# A nanobody against a rhodanese-like domain

A binder at this site has to cover exposed hydrophobic side chains while accommodating the charged and polar groups beside them. Burying the first is favorable, but burying the second costs energy unless new partners replace the lost water. The target is a rhodanese-like domain-containing protein from Clostridiaceae, and the binder is a nanobody. All structures here are predictions, and every effect on binding is judged from how a model rates the interface, with nothing measured.

Target sequence: MYKDIDITESIKLIDENKDLIILDVRTEEEYKEDGYIKNAKLIPLGRLLFSIDELDGYEDSPILVYCRRGSRSMQACEILEDNGFTELYNMMGGFSKLVNEGPKELWNK

Starting nanobody: QVQLQESGGGLVQAGGSLRLSCAASGSITDDDLLGWYRQAPGKQREFVAISYREKTFVAGSVKGRFTISRDNAKNTVYLQMNSLEPEDTAVYYCNVVRGSDEYWGQGTQVTVSA

Predicted structure:
Amino acid sequence: MYKDIDITESIKLIDENKDLIILDVRTEEEYKEDGYIKNAKLIPLGRLLFSIDELDGYEDSPILVYCRRGSRSMQACEILEDNGFTELYNMMGGFSKLVNEGPKELWNK
Amino acid sequence: QVQLQESGGGLVQAGGSLRLSCAASGSITDDDLLGWYRQAPGKQREFVAISYREKTFVAGSVKGRFTISRDNAKNTVYLQMNSLEPEDTAVYYCNVVRGSDEYWGQGTQVTVSA
């Protein structure tokens, strides 16, 4: 079961958890053009659908999943849950909300 | 720019079926990520199904009952909904992600009576 968390909870999780995997499921174009959370691993949702093995070894790691506004990351969390991932967080509001409301030092453009 | 219009919603008794359509104003290609979402009154919008190239994935709550499909020649995305339950009552939205752009339809109401 994955947990929806808001931007404030997401920022706290990033700051306090050194083992956190940050998973960006946006498109490559969004990653390049809009920026991304520092240290995020990019696996676009379409690619994740075909290649869950890109996350082999992280099934029990804490994973924060984000997309632009939270819809695609919800889908990604369900896919990962079906594949045995045990500690999943969906960032509500996505990258757009983080850029508008969160600290600038968390992301690159 | 893509405009999306859902249709095919309506009132149906439990156990029945509906097929939703989503007509796109422009071409749909295999590189488009297509999806269906739904939102019931007072609840968060939730994922229903996605289609990307030859693969599909449906939410656990509708697995075995709902099927997403696409017809790129007709620029249309479909959601076949079988064995409908009152809990499936919601506004259903189609969605297309293309490059840096995300497009949503206006939604179509599905109401399942006991």

Numbering is sequential along each chain and follows no antibody scheme. At the start, CDR2 covers the target's Leu49 and Phe50, the framework lies against its Gln75, and CDR3 reaches toward its Arg72. Each mutant is made from the incumbent, the best design so far, and compared with it.

## The CDR3 tip and the hydrophobic patch

S100I replaces a CDR3 serine that hydrogen-bonds to the target's Glu33 and, through the backbone, to Arg68. The mutant scores far below the incumbent, and no reliable complex emerges. A branched hydrocarbon may be too bulky for this charged corner.

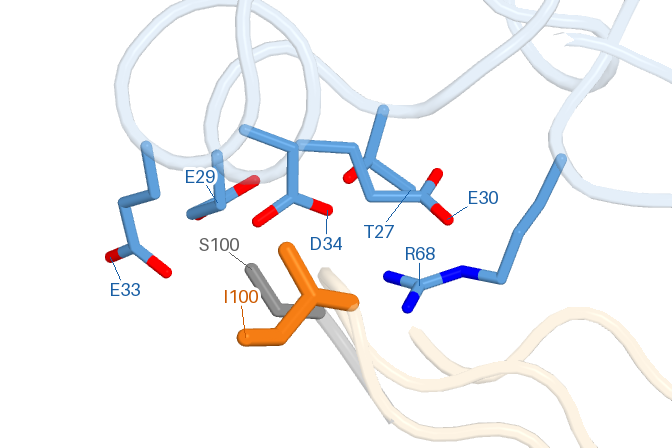
S100I overlaid on the incumbent's pose near target Glu33 and Arg68, with the old side chain gray, the new one orange and target residues blue. Each close-up shows one of several predicted models, with close polar atoms joined by dashes; the text follows the consensus of the predictions, so the two can differ.

F57V/S100D alters the same serine along with Phe57 of CDR2, which rests on the target's Leu49, Glu78, Ile79 and Asp82. Computed binding goes down sharply, and the pose is uncertain. Aspartate could be repelled by the target's Glu33, although the valine may share the blame.

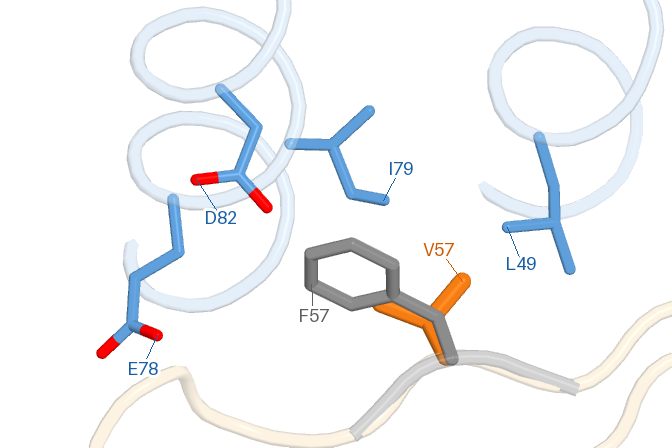
F57V overlaid on the incumbent's pose beside target Leu49, Glu78, Ile79 and Asp82.

In L33R/E54S, the CDR1 leucine being replaced contacts the target's Leu45 and Arg72, and the CDR2 glutamate contacts Phe50. The pair is predicted to be very damaging, with no dependable placement. One plausible cause is a new positive charge beside the target's arginine.

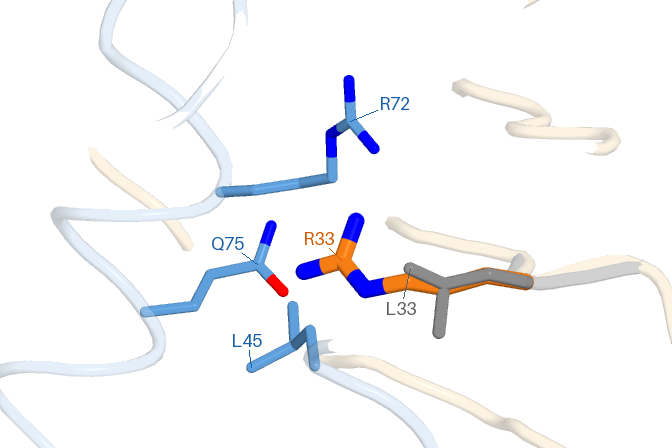
L33R overlaid on the incumbent's pose near target Leu45, Arg72 and Gln75.

Y52R/K55R changes a CDR2 tyrosine lying on the target's Gly46 and Phe50 and a lysine lying on Leu49 and Phe50. This is a much poorer predicted binder, and its orientation is unresolved. Paired guanidinium groups may be hard to accommodate over so nonpolar a patch.

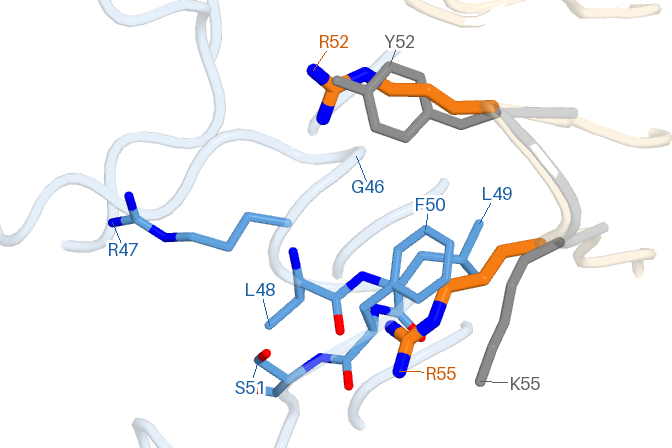
Y52R/K55R overlaid on the incumbent's pose near target Gly46, Leu49 and Phe50.

V97Q/S100A acts on CDR3, where Val97 leans on the target's Arg72 and Ser100 bonds to Glu33 and Arg68. It scores above the incumbent and takes its place. Gln97 both contacts and hydrogen-bonds to the target's Arg72, while Ala100 settles against Glu30. Elsewhere, binder Glu102 gains a bond to target Ser71, and binder Gly99 loses its backbone bond to Thr27. An amide plausibly suits arginine better than valine does, but neither change is tested alone.

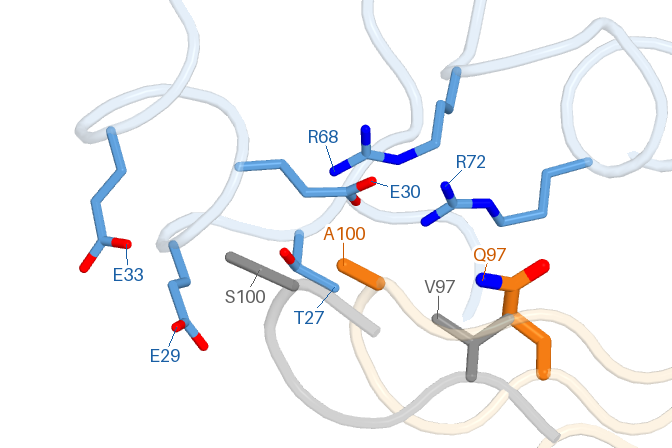
V97Q/S100A with target Glu30, Glu33, Arg68 and Arg72.

Y52W/A59V enlarges Tyr52, now against the target's Gly46, Leu49 and Phe50, and Ala59, which only grazes Glu78. The mutant scores well below the incumbent. Val59 meets the target's Glu78, but Trp52 misses Leu49, and the binder's Tyr37 and Ile50 lose their hold on Ser71 and Gln75, respectively. The added bulk may lever the binder out of position.

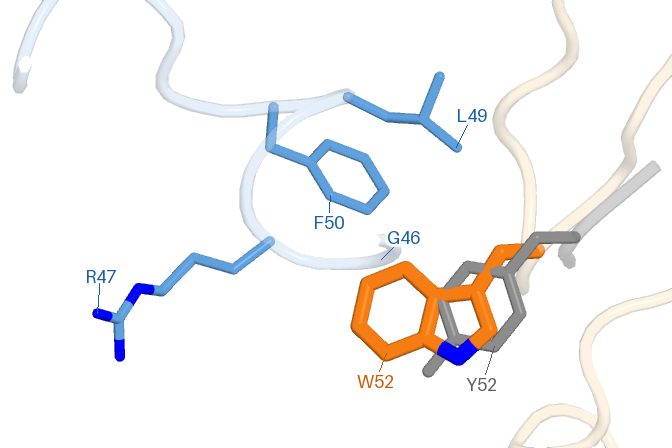
Y52W beside target Gly46, Leu49 and Phe50.

## Around the target's Arg72 and Gln75

Q97W exchanges the glutamine bonded to the target's Arg72 for an indole. Computed binding falls steeply, leaving no trustworthy pose. Tryptophan can stack on arginine, but here it probably lacks room, and it cannot accept the same hydrogen bond.

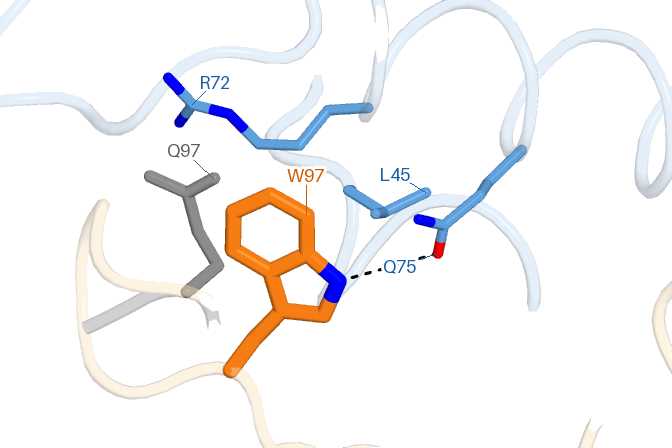
Q97W near target Leu45, Arg72 and Gln75.

G99N adds a side chain to a CDR3 glycine that just brushes the target's Thr27, Glu30 and Arg72. The change is predicted to be strongly damaging, and the binder finds no settled position. The loop may need a backbone conformation that comes most easily to glycine.

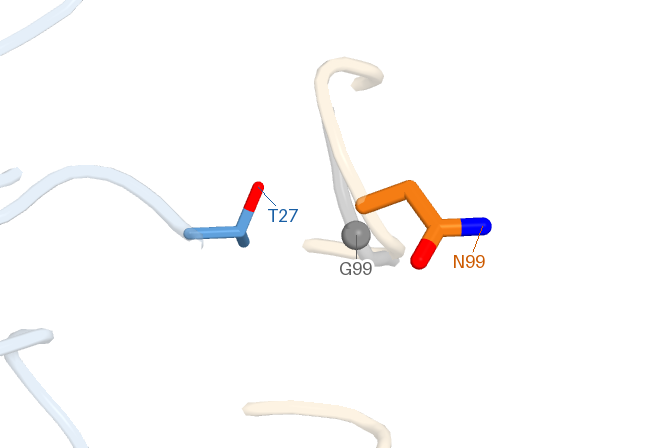
G99N near target Thr27.

F57G/G99N combines that change with removal of the ring that lies on the target's Glu78, Ile79 and Asp82. Computed binding goes up, and this becomes the incumbent. The pose shifts, with Gly57 and Asn99 making only glancing contact. The binder's Leu33 now reaches the target's Gly46, and framework Gln44 and Arg45 reach Tyr2 and Glu78, while binder Tyr37 leaves Ser71. Since G99N alone scores poorly, losing the ring is probably what allows a better seating.

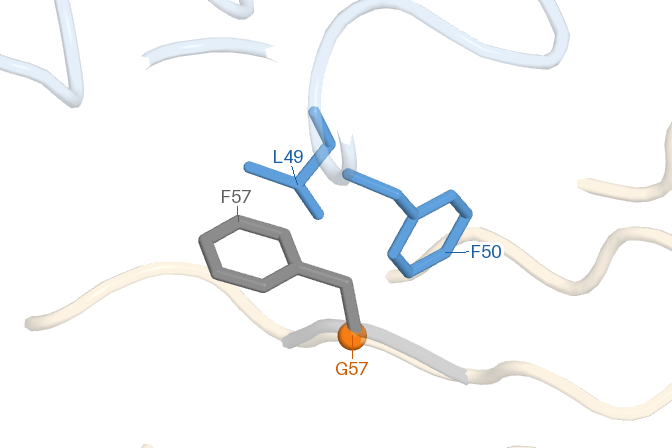
F57G near target Leu49 and Phe50, with the previous binder overlaid on the new pose.

N95Q/Q97W enlarges two CDR3 residues, Asn95, which hydrogen-bonds to the target's Gln75, and Gln97, which rests on Arg72. The result is a far poorer predicted binder without a credible pose. Tryptophan again seems too large, and the effect of lengthening residue 95 cannot be separated from it.

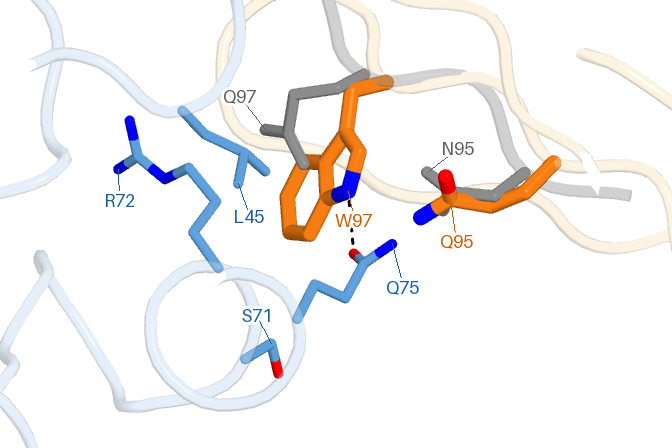
N95Q/Q97W among target Leu45, Ser71, Arg72 and Gln75.

N99G restores glycine where asparagine skims the target's Thr27 and Arg72. The change is predicted to be advantageous and is kept. Contacts are equally faint afterward, so they do not explain the gain; relief of loop strain might. This mutant also isolates F57G as beneficial, since that is its only difference from the V97Q/S100A design.

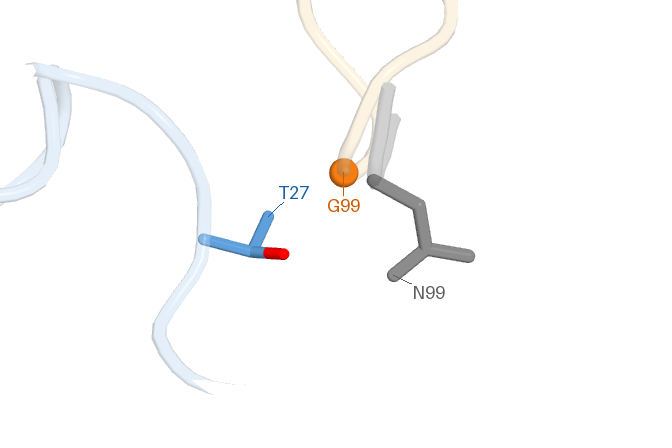
N99G beside target Thr27.

## The Leu49–Phe50 patch and its polar neighbors

I50T puts a smaller, polar residue in place of the CDR2 isoleucine spanning the target's Leu49 and Phe50. It scores below the incumbent. Threonine keeps Phe50 but loses Leu49, which suggests that it covers the patch too thinly.

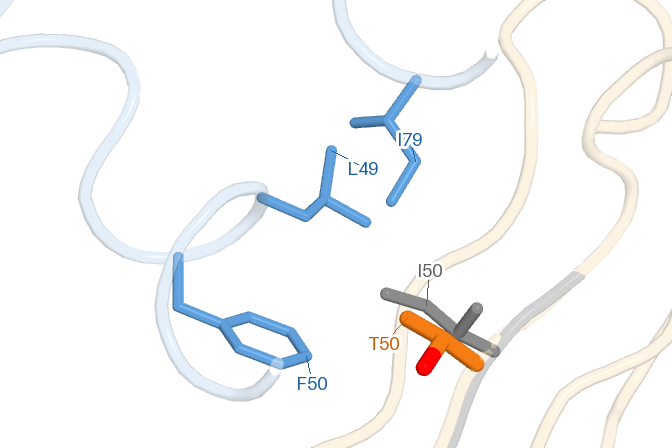
I50T with target Leu49, Phe50 and Ile79.

Q97N takes a methylene from the glutamine now lying against the target's Leu45 and Arg72. The mutant is a better predicted binder and is carried forward. Asn97 gives up that packing and hydrogen-bonds to the target's Gln75. The shorter side chain apparently puts its amide at the right distance for this partner.

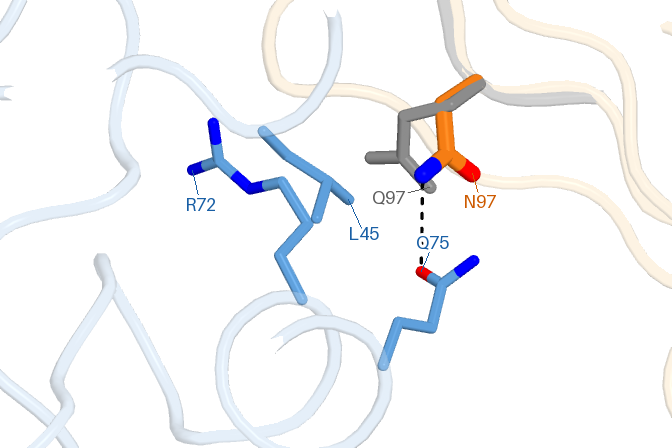
Q97N among target Leu45, Arg72 and Gln75.

G57S/A100I builds on Gly57, at the fringe of the target's Leu49 and Phe50, and Ala100, loosely near Thr27, Glu30, Arg68 and Arg72. Together they are predicted to be severely damaging. Yet contact increases: Ser57 meets the target's Leu49, and Ile100 presses on Glu30 and Arg72. Isoleucine may be shielding charges from water without pairing them, consistent with S100I, though the serine could also contribute.

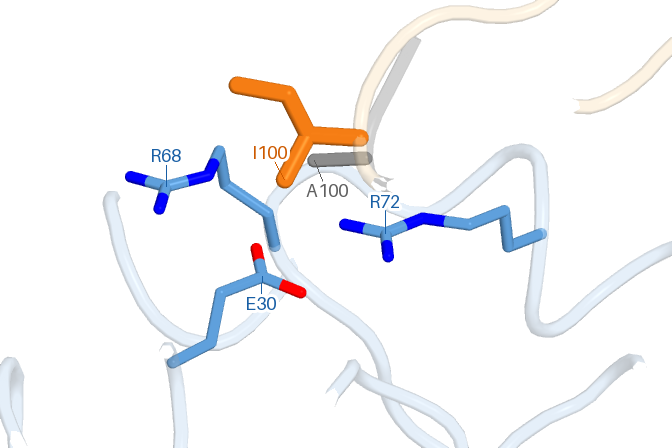
A100I near target Glu30, Arg68 and Arg72.

Y52F/E102S removes the hydroxyl from Tyr52, which sits on the target's Gly46, and shortens Glu102, which bonds to Ser71. The pair is predicted to be tolerated, with no clear gain, so the incumbent stays. The ring still covers Gly46. Ser102 loses the bond, but binder Gly99 forms a backbone bond to the target's Arg72 that may compensate.

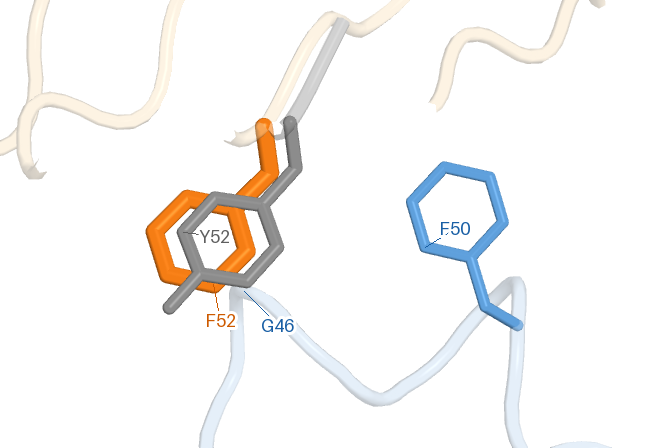
Y52F beside target Gly46 and Phe50.

Y52T removes the ring over the target's Gly46 altogether. Computed binding is essentially unchanged, and the incumbent is retained. Thr52 contacts the target's Phe50 instead, while binder Ile50 slips off Leu49. An aromatic residue seems optional here in this pose.

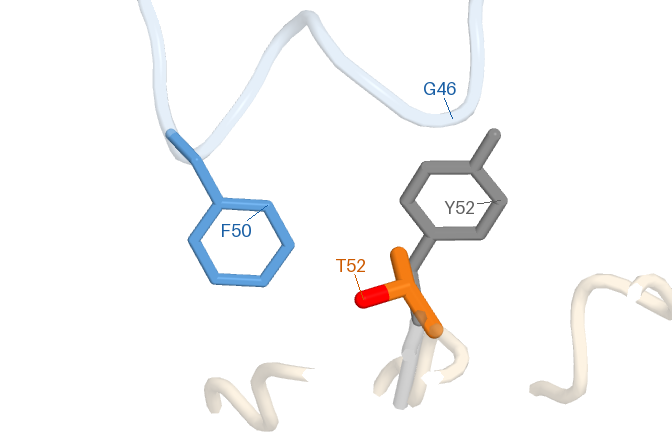
Y52T beside target Gly46 and Phe50.

T56I/N95R changes a CDR2 threonine at the edge of the target's Phe50 and the asparagine bonded to Gln75. The mutant scores far below the incumbent and cannot be placed with confidence. A long cation near the target's Arg72 is the likelier culprit, but the changes are not separated.

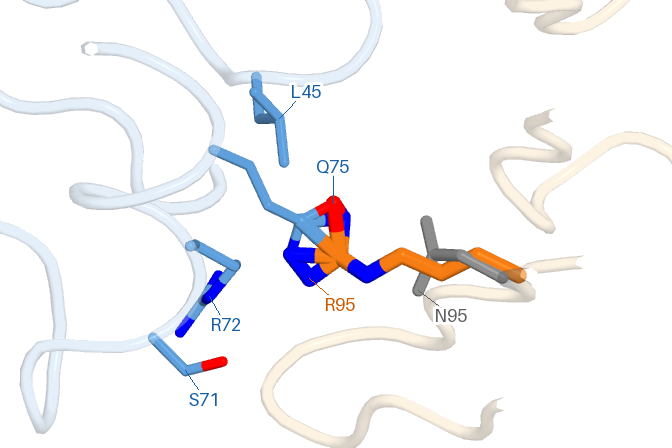
N95R among target Leu45, Ser71, Arg72 and Gln75.

I50F puts a ring in place of the isoleucine on the target's Leu49 and Phe50. Computed binding goes down. The ring touches the target's Leu49 and Ile79 but leaves Phe50. Binder Asn95 loses its bond to Gln75, although binder Glu102 gains bonds to Gln75 and the Arg72 backbone. With I50T, this suggests that shape matters here as well as hydrophobicity.

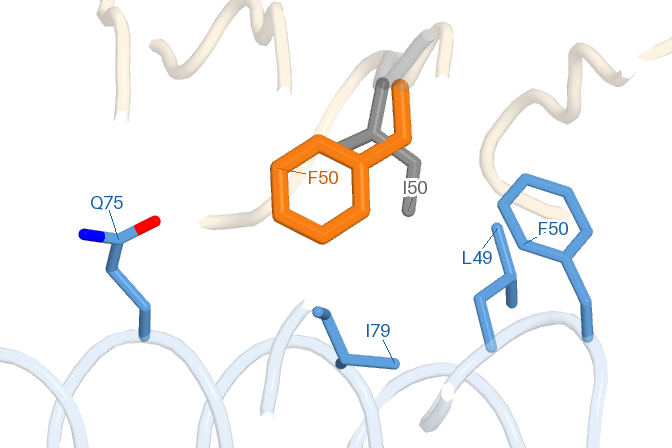
I50F among target Leu49, Phe50, Gln75 and Ile79.

## The assembled interface

The best design carries F57G/V97N/S100A. It is a much better predicted binder than the start, with a confidently modelled interface.

Final nanobody: QVQLQESGGGLVQAGGSLRLSCAASGSITDDDLLGWYRQAPGKQREFVAISYREKTGVAGSVKGRFTISRDNAKNTVYLQMNSLEPEDTAVYYCNVNRGADEYWGQGTQVTVSA

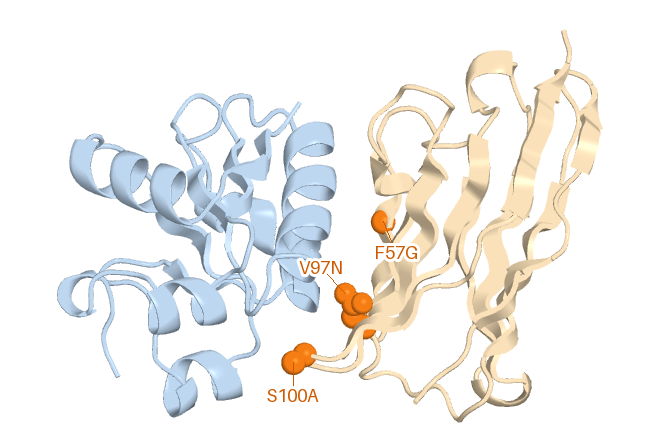
The final complex, with the target pale blue, the binder pale orange and side chains that differ from the start as orange spheres.

On the hydrophobic patch, the predictions favor isoleucine at binder position 50, bridging the target's Leu49 and Phe50. Around it, binder Leu33 covers Leu45 and Gly46, and binder Phe47 covers Leu49 and Ile79. Position 52 accepts tyrosine, phenylalanine or threonine.

On the polar side, they favor short amides at binder positions 95 and 97, which join Tyr37 in hydrogen-bonding to the target's Gln75. The framework adds a salt bridge from Arg45 to the target's Glu78 and bonds from Gln44 to Tyr2 and Gly60 to Asp82, although these positions were never varied.

Elsewhere the predictions favor small residues, with glycine at 57 and 99 and alanine at 100. They argue against tryptophan at 97, isoleucine at 100, and either threonine or phenylalanine at 50. New arginines at the interface also look unfavorable, though each was tested alongside another change.